Nanobody swaps against a Moraxella gingipain domain-containing protein

The target is a gingipain domain-containing protein from Moraxella.

Target sequence: MGSLMNLGYCSTGVCESVWLALHLLESDYIGAYYVGDSGTDTSSIYGEDSPLAYSYESTPSVVNNGVAYYPIRLHFVGDMPIDESGEQINYVDFSQELLFNPITKEYQ

Starting nanobody, numbered sequentially along the chain: DVQLQESGGGSVQAGGSLTLSCTASGLISRIKLMGWYRQAPGKERELIATILRGGGTIYKDSVQGRFIITRDNTGDNTKSTVTLQMNRLKPEDTAVYYCNTFSGPGGINTWGQGTRVTVSS

Co-folded model of the target and the binder:
Amino acid sequence: MGSLMNLGYCSTGVCESVWLALHLLESDYIGAYYVGDSGTDTSSIYGEDSPLAYSYESTPSVVNNGVAYYPIRLHFVGDMPIDESGEQINYVDFSQELLFNPITKEYQ
Amino acid sequence: DVQLQESGGGSVQAGGSLTLSCTASGLISRIKLMGWYRQAPGKERELIATILRGGGTIYKDSVQGRFIITRDNTGDNTKSTVTLQMNRLKPEDTAVYYCNTFSGPGGINTWGQGTRVTVSS
């Protein structure tokens, strides 16, 4: 059975974080096979009212269905760039489900 | 899209050192993590070291203190480069090392083609 660890860092007005899925490796060690997006907050660089600022977070939950590597659901809420250029920032409220791939040993 | 170019690697005697480098280009403004995984024959792929854009790091326990990941914070905004300094190498460090980037929002992984590292006793 695995667990989730949040790795976060704030520097110079940008806070970023990710989720690491920690799992017992066959050999003896809990490793991170996979990361999920936990959030970004740029409001300290641009100010909350700037059209370039955004802030979103995800909240994890697990779907405990009795398998060894159960699905992880991330619920995203906040302002998120939705295009590659970063010019379109929309409020979002959606969930992403990450499934374990036993061949690659990653959540996808 | 993100494109990765890896360099470094090779063969070394136990106790030696090697340096791996990975340069990302393309949509690099979205990259949250850059780092390395490794896979030895018959073993699972495992995270070795990764670094946040802002400098936070995580290391696999068995390489902590021997491997140092650093991110180049100079240059223009078209490329991002990380370096893995591997010191006091052991035969069990023998593997193919894959550069990886993780981008937000939503989470997108990009993988390099792999760089072989061989450590002889």
């Amino acid at each position: 059975m695995g667990s989730l660890m949040n790795l976060g860092y704030c520097s110079t007005g940008v806070c970023e974080s990710v989720w690491l899925a920690l799992h017992l490796l066959e050999s003896d060690y809990i490793g991170a096979y996979y990361v999920g997006d936990s959030g970004t907050d740029t409001s300290s660089i641009y100010g909350e009212d700037s059209p370039l600022a955004y802030s979103y977070e995800s909240t994890p939950s697990v779907v405990n269905n009795g398998v060894a590597y159960y699905p992880i659901r991330l619920h995203f809420v906040g302002d998120m760039p939705i295009d590659e250029s970063g010019e379109q920032i929309n409020y979002v409220d959606f969930s992403q489900e990450l499934l374990f791939n036993p061949i690659t040993k990653e959540y996808q | 899209d993100v494109q990765l170019q890896e360099s470094g690697g090779g063969s070394v005697q136990a106790g030696g050192s090697l340096t791996l480098s990975c340069t990302a280009s393309g949509l690099i403004s979205r990259i949250k993590l850059m780092g390395w995984y490794r896979q030895a024959p018959g073993k699972e792929r495992e995270l070795i070291a990764t670094i946040l854009r802002g400098g936070g790091t995580i290391y696999k326990d068995s390489v902590q203190g021997r491997f140092i990941i650093t991110r180049d914070n100079t240059g223009d905004n078209t490329k991002s480069t990380v370096t893995l300094q591997m010191n006091r190498l052991k035969p069990e460090d023998t593997a193919v090392y894959y550069c990886n980037t993780f981008s937000g929002p939503g989470g997108i992984n990009t993988w390099g083609q792999g760089t072989r590292v061989t450590v002889s006793s």

All structures and changes in binding described here are computational predictions, and none has been checked by experiment.

Trial 1. The starting binder receives G54Y, F102H and P105V. Its G54 makes a backbone hydrogen bond to target Y9, F102 lies against target V18 and V35 through D37, and P105 against target Y56, M80 and P81. The variant ranks higher and becomes the running best. In a shifted pose, Y54 covers target Y9, S11 and V14, and H102 meets target Y34, which also bonds to the backbone of binder S103. V105 contacts target D37, F76 and M80, with a backbone hydrogen bond to D37. Added surface at 54 may help, but no single swap can be credited.

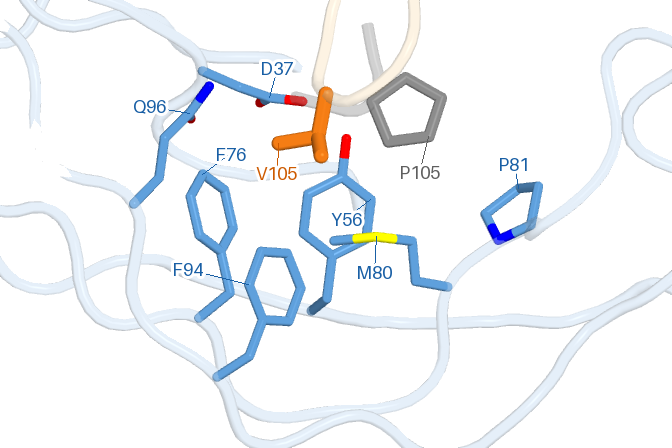
P105V among target D37, Y56, F76 and M80, with the old side chain gray, the new one orange and target residues blue. Dashes in these pictures mark polar contacts in a single prediction; the text goes by what most predictions agree on, which may be fewer bonds.

Trial 2. The swaps are L27N, I58E and V105M. Binder L27 touches target E84, I58 rests on target M5, L7 and L20, and V105 on target D37, F76 and M80. The set is predicted to be tolerated, with no clear gain, and is not kept. N27 hydrogen-bonds to target E84, E58 loses target L7, and M105 lies against target F76, M80 and F94. Gains and losses may cancel.

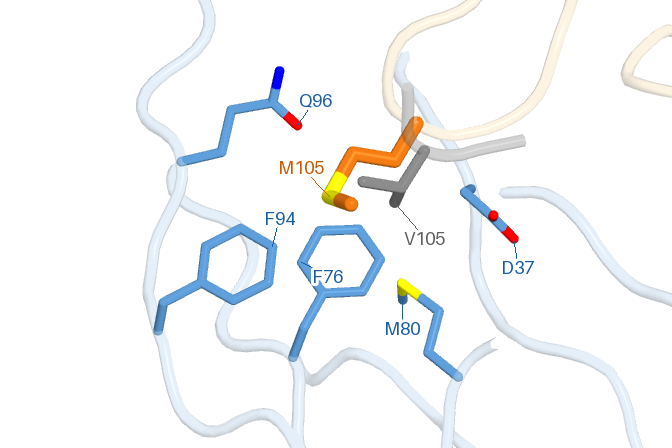
V105M beside target D37, F76, M80 and F94.

Trial 3. L52Y, G55R and G56D alter CDR2, where L52 sits against target L7, G8 and V18 and both glycines graze target Y9. The variant scores far below the running best and is dropped. It cannot be placed reliably on the target, so contacts offer no explanation. Tyrosine may be too large at 52, or the loop may need its flexible glycines.

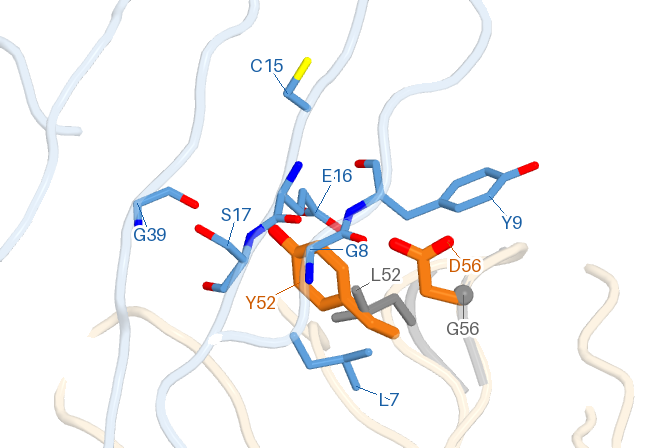
L52Y and G56D laid onto the earlier design's pose, near target L7, G8 and Y9.

Trial 4. I58Y alone replaces a CDR2 isoleucine that contacts target M5, L7 and L20. Predicted binding is stronger, and the swap joins the running best. Y58 keeps target M5 and L20 and trades L7 for A32, while binder R45 loses a hydrogen bond to the target T104 backbone. The broad ring probably covers this hydrophobic patch of strands better than isoleucine does.

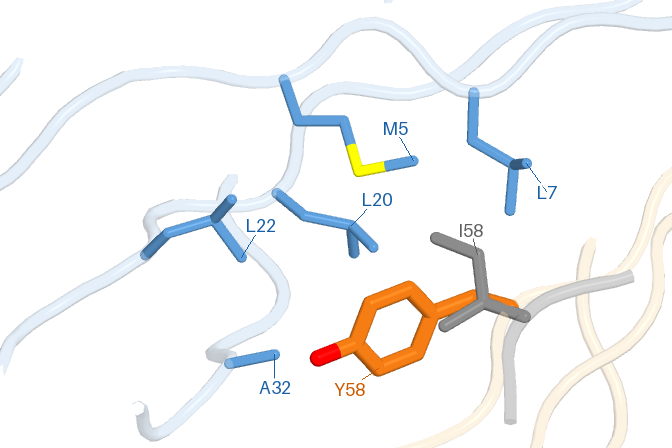
I58Y with target M5, L7, L20 and A32.

Trial 5. H102M changes the CDR3 histidine that leans on target Y34. This design ranks lower than the running best, so histidine stays. M102 still touches target Y34, and binder E46 gains a hydrogen bond to target Y29, so the contacts do not explain the decline. A compact polar ring may suit this site better than a flexible chain.

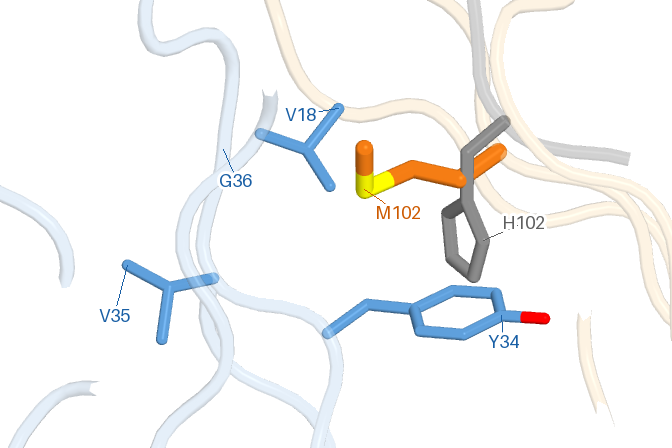
H102M near target V18, Y34, V35 and G36.

Trial 6. I28T, R53Y and Y54S come together. Binder I28 has no persistent partner, R53 forms a salt bridge with target E16, and Y54 covers target Y9, S11 and V14. The result ranks about level with the running best, which stands. Y53 and S54 both hydrogen-bond to target E16, while binder S103 loses its bond to target Y34. The new polar contacts may offset the missing salt bridge and ring.

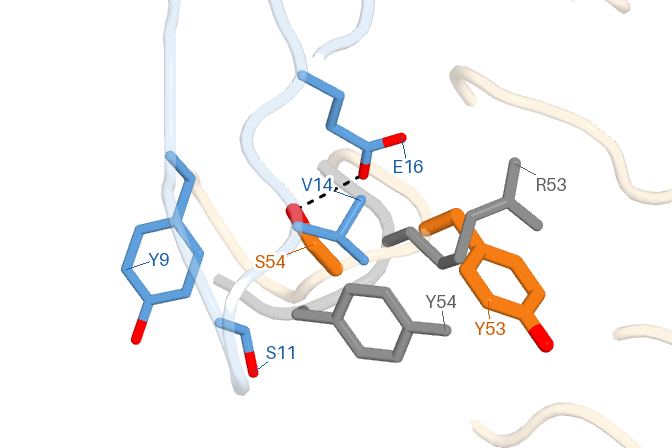
Y54S and R53Y with target Y9, S11, V14 and E16.

Trial 7. G106Q adds a side chain at a CDR3 position that makes no lasting contact with the target. Predicted binding is essentially unchanged, and the swap is not carried forward. Q106 finds no regular partner either, which probably explains the lack of effect in this design.

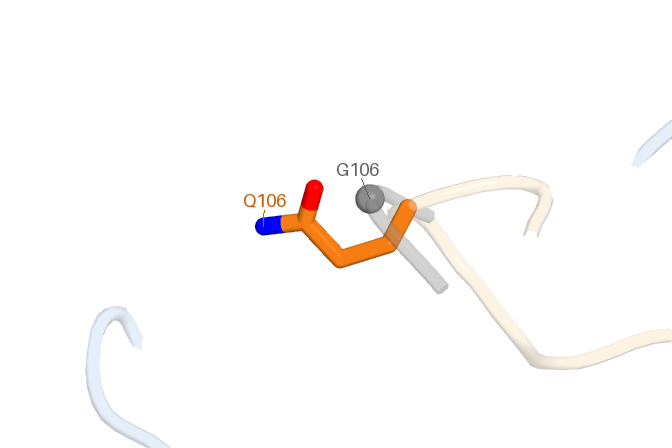
G106Q, with no target residue near enough to draw.

Trial 8. The swaps are K32L, T50V and Y58K. In CDR1, K32 forms a salt bridge with target D37 and hydrogen-bonds to target T40 and the backbones of S17 and G39. Binder T50 skims target L7, and Y58 covers target M5, L20 and A32. The combination is predicted to be severely damaging and is discarded. L32 touches target E16 and D37 without any of lysine's polar bonds, V50 still skims target L7, and K58 contacts only target M5 and L7. Removing a charge from a polar site and adding one to a hydrophobic patch could both contribute.

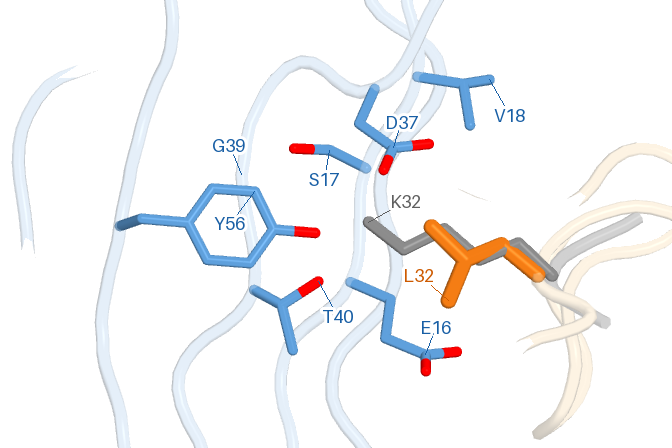
K32L among target S17, D37, G39 and T40.

Trial 9. Y54W, H102L and S103I replace the tyrosine on target Y9, S11 and V14 and the two CDR3 residues that engage target Y34. Predicted binding is much weaker, leaving the running best in place. W54 only brushes the target, L102 contacts target V18, Y34 and G36, and I103 has no stable contact. The larger ring may fit poorly at 54. The lost backbone bond at 103 is unlikely to be the whole cause, since trial 6 tolerates that loss.

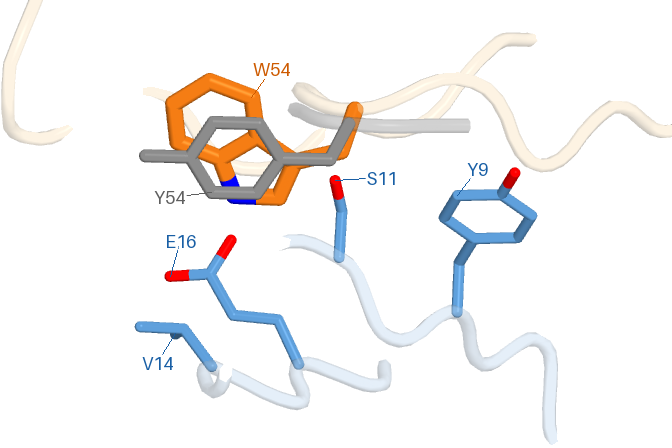
Y54W beside target Y9, S11, V14 and E16.

Trial 10. This trial combines Y58F, H102Y and V105P. Binder Y58 lies on target M5, L20 and A32, H102 on target Y34, and V105 on target D37, F76, M80 and F94. It ranks far lower than the running best and is set aside. F58 adds target L22 and Y102 gains contacts too, but P105 retains only target M80, and its backbone bond to target D37 disappears. Proline's rigid ring and missing amide hydrogen may disfavor this pose, though the other swaps may share the cost.

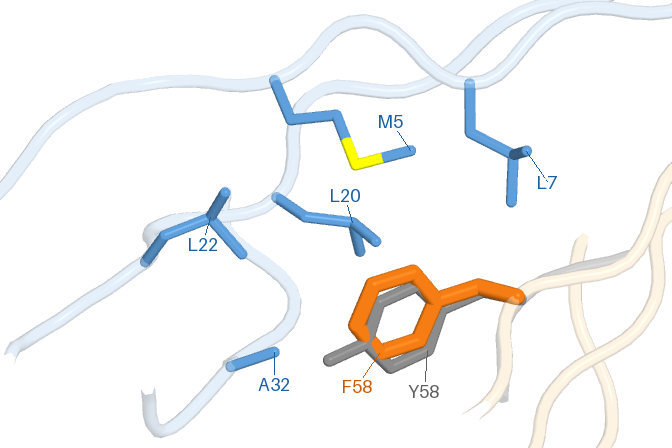
Y58F with target M5, L20, L22 and A32.

Trial 11. CDR2 receives L52P, Y54W and T57D. Its L52 contacts target L7, G8, Y9 and V18, Y54 contacts target Y9, S11 and V14, and T57 just reaches target L7. The design scores far below the running best and is not kept. No dependable bound arrangement emerges. Proline could distort the loop, and tryptophan again appears in a large decline, but the swaps cannot be separated.

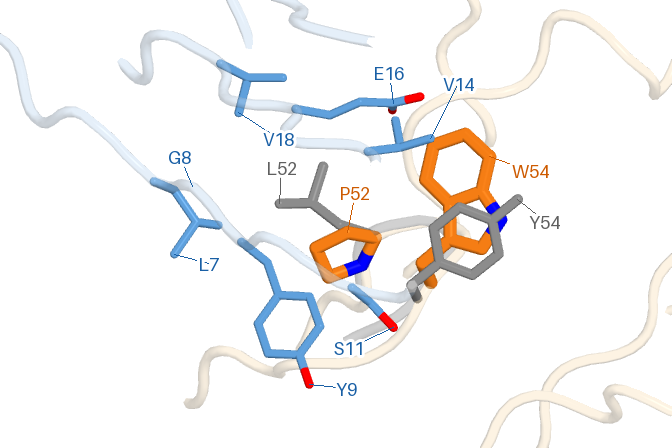
Y54W and L52P near target L7, Y9, S11 and V18.

Trial 12. R30G, G55P and G104D change binder residues that lightly touch target E84, Y9 and D37, respectively. Predicted binding weakens, so none is retained. G30 has no regular partner, P55 still grazes target Y9, and D104 places a negative charge near target D37. Binder V105 and S103 also lose their backbone bonds to the target. Repulsion between the two aspartates is a plausible contributor.

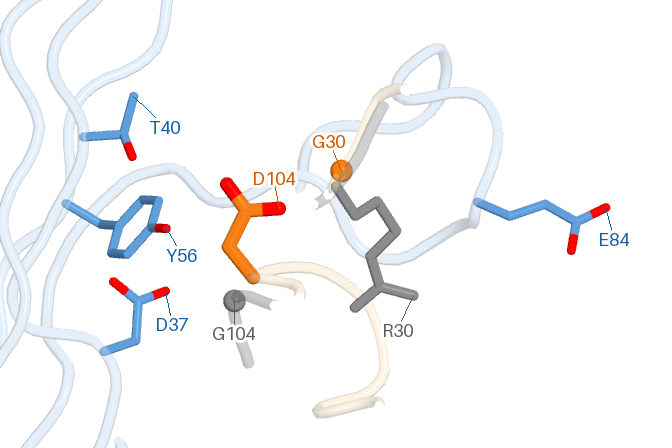
G104D and R30G with target D37, T40, Y56 and E84.

Trial 13. The swaps are L27D, L33F and G55H. In CDR1, L33 rests on target V18 and Y34, while binder L27 and G55 make glancing contact with target E84 and Y9, respectively. The variant ranks much lower, and the running best holds. D27 loses touch, H55 remains marginal, and F33 keeps only target Y34. Neighboring binder K32 loses its bond to the target S17 backbone, suggesting that the bulkier ring may disturb the lysine's position.

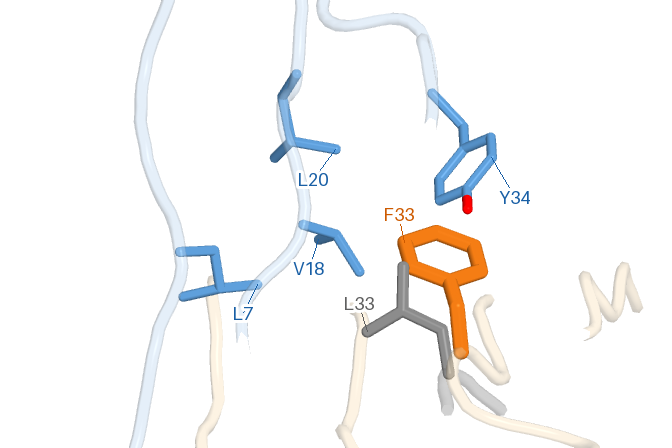
L33F among target L7, V18, L20 and Y34.

Trial 14. K32M, H102M and S103W replace the lysine bonded to target S17, D37, G39 and T40 and the CDR3 pair at target Y34. Together they are predicted to be highly damaging and are dropped. The pose shifts, with M32 merely resting against target D37, M102 staying on target Y34, and W103 finding no partner. Methionine approximates lysine's shape without its charge, which probably adds to the cost already seen for H102M.

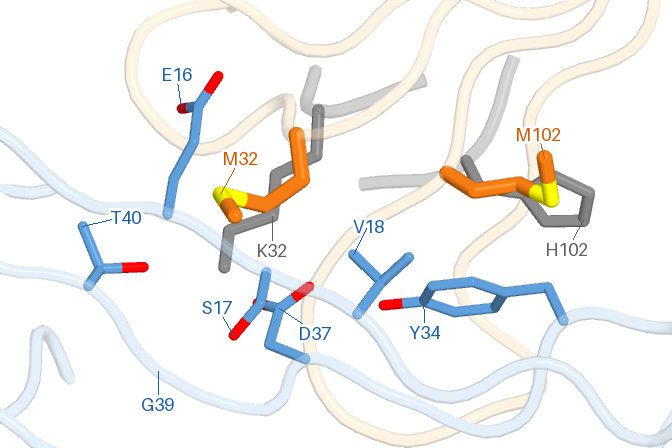
K32M and H102M with target S17, Y34, D37 and T40.

Trial 15. The binder takes R53Y, Y58W and V105A. Its R53 pairs with target E16, Y58 covers target M5, L20 and A32, and V105 meets target D37, F76, M80 and F94. The variant scores about even with the running best and does not replace it. Y53 bonds to target E16 through its backbone, and W58 adds target L7. A105 keeps target M80 and the backbone bond to target D37. Wider coverage at 58 may compensate for less at 105.

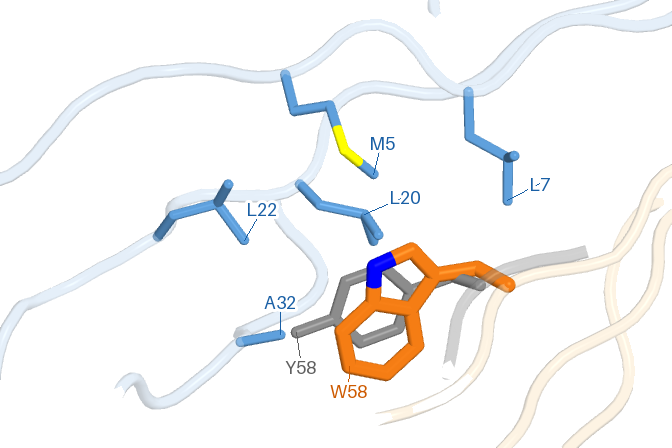
Y58W beside target M5, L7, L20 and A32.

Trial 16. I28T and S29Y in CDR1 accompany G106Q in CDR3. Binder S29 grazes target E84, and the other two have no lasting contacts. The set is predicted to be advantageous and becomes the running best. T28 remains unengaged, but binder Y29 lies against target E84 and S85, and Q106 against target D83. The backbones of binder G104 and Q106 bond to target E84, while V105 gains target Y56 and P81 and gives up its bond to target D37. Since G106Q alone is neutral, the gain probably needs a CDR1 change, with both binder loops now engaging this acidic target loop.

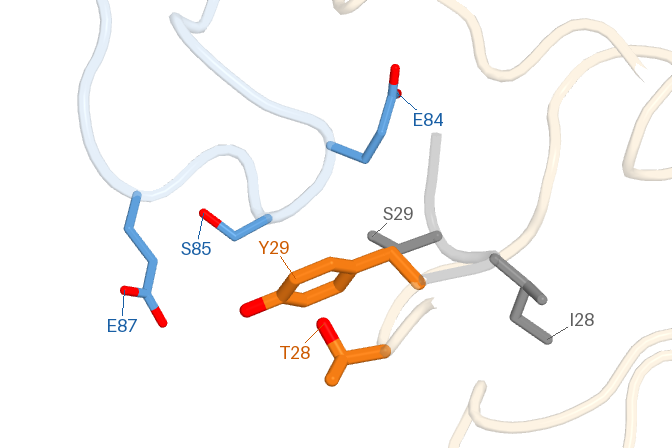
S29Y and I28T near target E84, S85 and E87.

Trial 17. The swaps are K32Y, R53A and G55F. Binder K32 and R53 form salt bridges with target D37 and E16, respectively, and G55 brushes target Y9. Predicted binding is far weaker, and the running best is unchanged. The modelled placement is too uncertain for contacts to be read. Losing two positive charges that face acidic residues is a likely contributor.

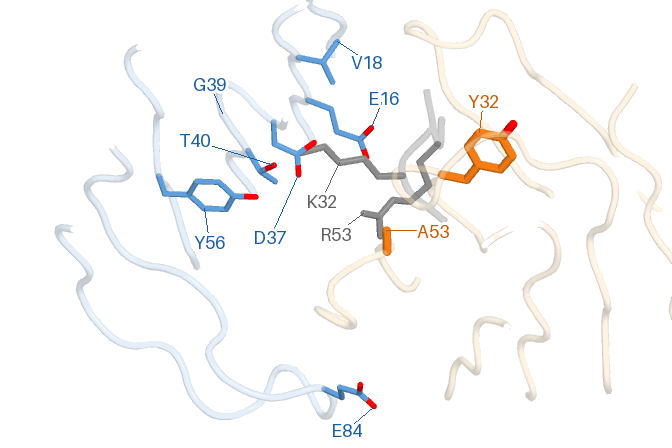
K32Y and R53A with target E16, D37, G39 and T40.

Trial 18. G55D, Y58F and H102R are made together. Binder G55 skims target Y9, Y58 covers target M5, L20 and A32, and H102 leans on target Y34. The design scores below the running best and is not kept. D55 sits against target Y9, F58 adds target L7 and L22, and R102 keeps target Y34 while forming a salt bridge with target E106. These gains do not explain the decline, though binder Y29 and V105 lose target S85 and P81, respectively, which may matter.

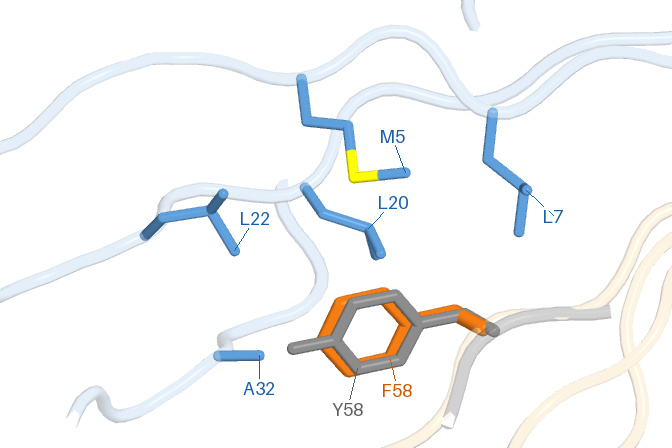
Y58F among target M5, L7, L20, L22 and A32.

Trial 19. K32N alone replaces the lysine that pairs with target D37 and hydrogen-bonds to target S17, G39 and T40. The variant ranks far lower than the running best, so lysine stays. N32 only brushes target E16, V18 and D37, the pose shifts, and binder R53 loses its salt bridge to target E16. Polarity alone seems insufficient: the site probably needs both reach and positive charge, consistent with the leucine, methionine and tyrosine variants.

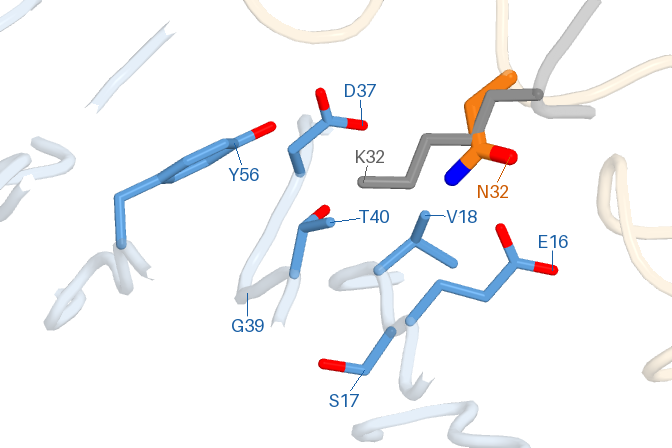
K32N with target E16, S17, D37, G39 and T40.

The overall best is the design from trial 16, which carries I28T, S29Y, G54Y, I58Y, F102H, P105V and G106Q. Its predicted binding is far stronger than that of the start, and its interface is modelled with confidence.

Final sequence: DVQLQESGGGSVQAGGSLTLSCTASGLTYRIKLMGWYRQAPGKERELIATILRYGGTYYKDSVQGRFIITRDNTGDNTKSTVTLQMNRLKPEDTAVYYCNTHSGVQGINTWGQGTRVTVSS

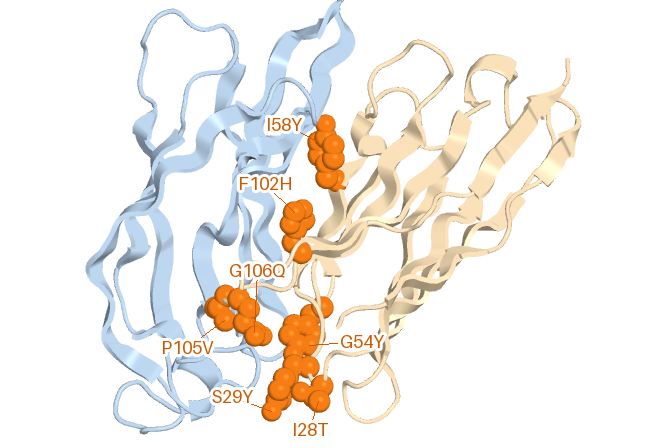
The final complex, with the target pale blue, the binder pale orange and side chains that differ from the start as orange spheres.

The predictions most clearly favor a lysine at binder position 32, reaching target D37 and the hydrogen-bond acceptors around it. They also favor tyrosine at 58 over the hydrophobic patch of target M5, L20 and A32, and histidine at 102 against target Y34. Single swaps support each of these choices.

Evidence from grouped swaps favors keeping leucines at binder 33 and 52 beside target V18. It also favors engaging the target loop from D83 to S85 with a tyrosine at 29, a glutamine at 106 and the CDR3 backbone. Binder R53 and Y54 serve the area around target E16 and S11, although other hydrogen-bonding residues can stand in. Position 105, near target M80, accepts nonpolar valine, methionine or alanine in the combinations tried. Binder framework residues E44 and R45 add salt bridges to target K105 and E106.

The predictions disfavor uncharged replacements for binder K32. Less certainly, they argue against an acid at 104 near target D37, proline at 52 or 105, bulky residues at 33, 52 or 103, tryptophan at 54, and replacing the glycine at 55. Extra contacts alone do not ensure stronger predicted binding.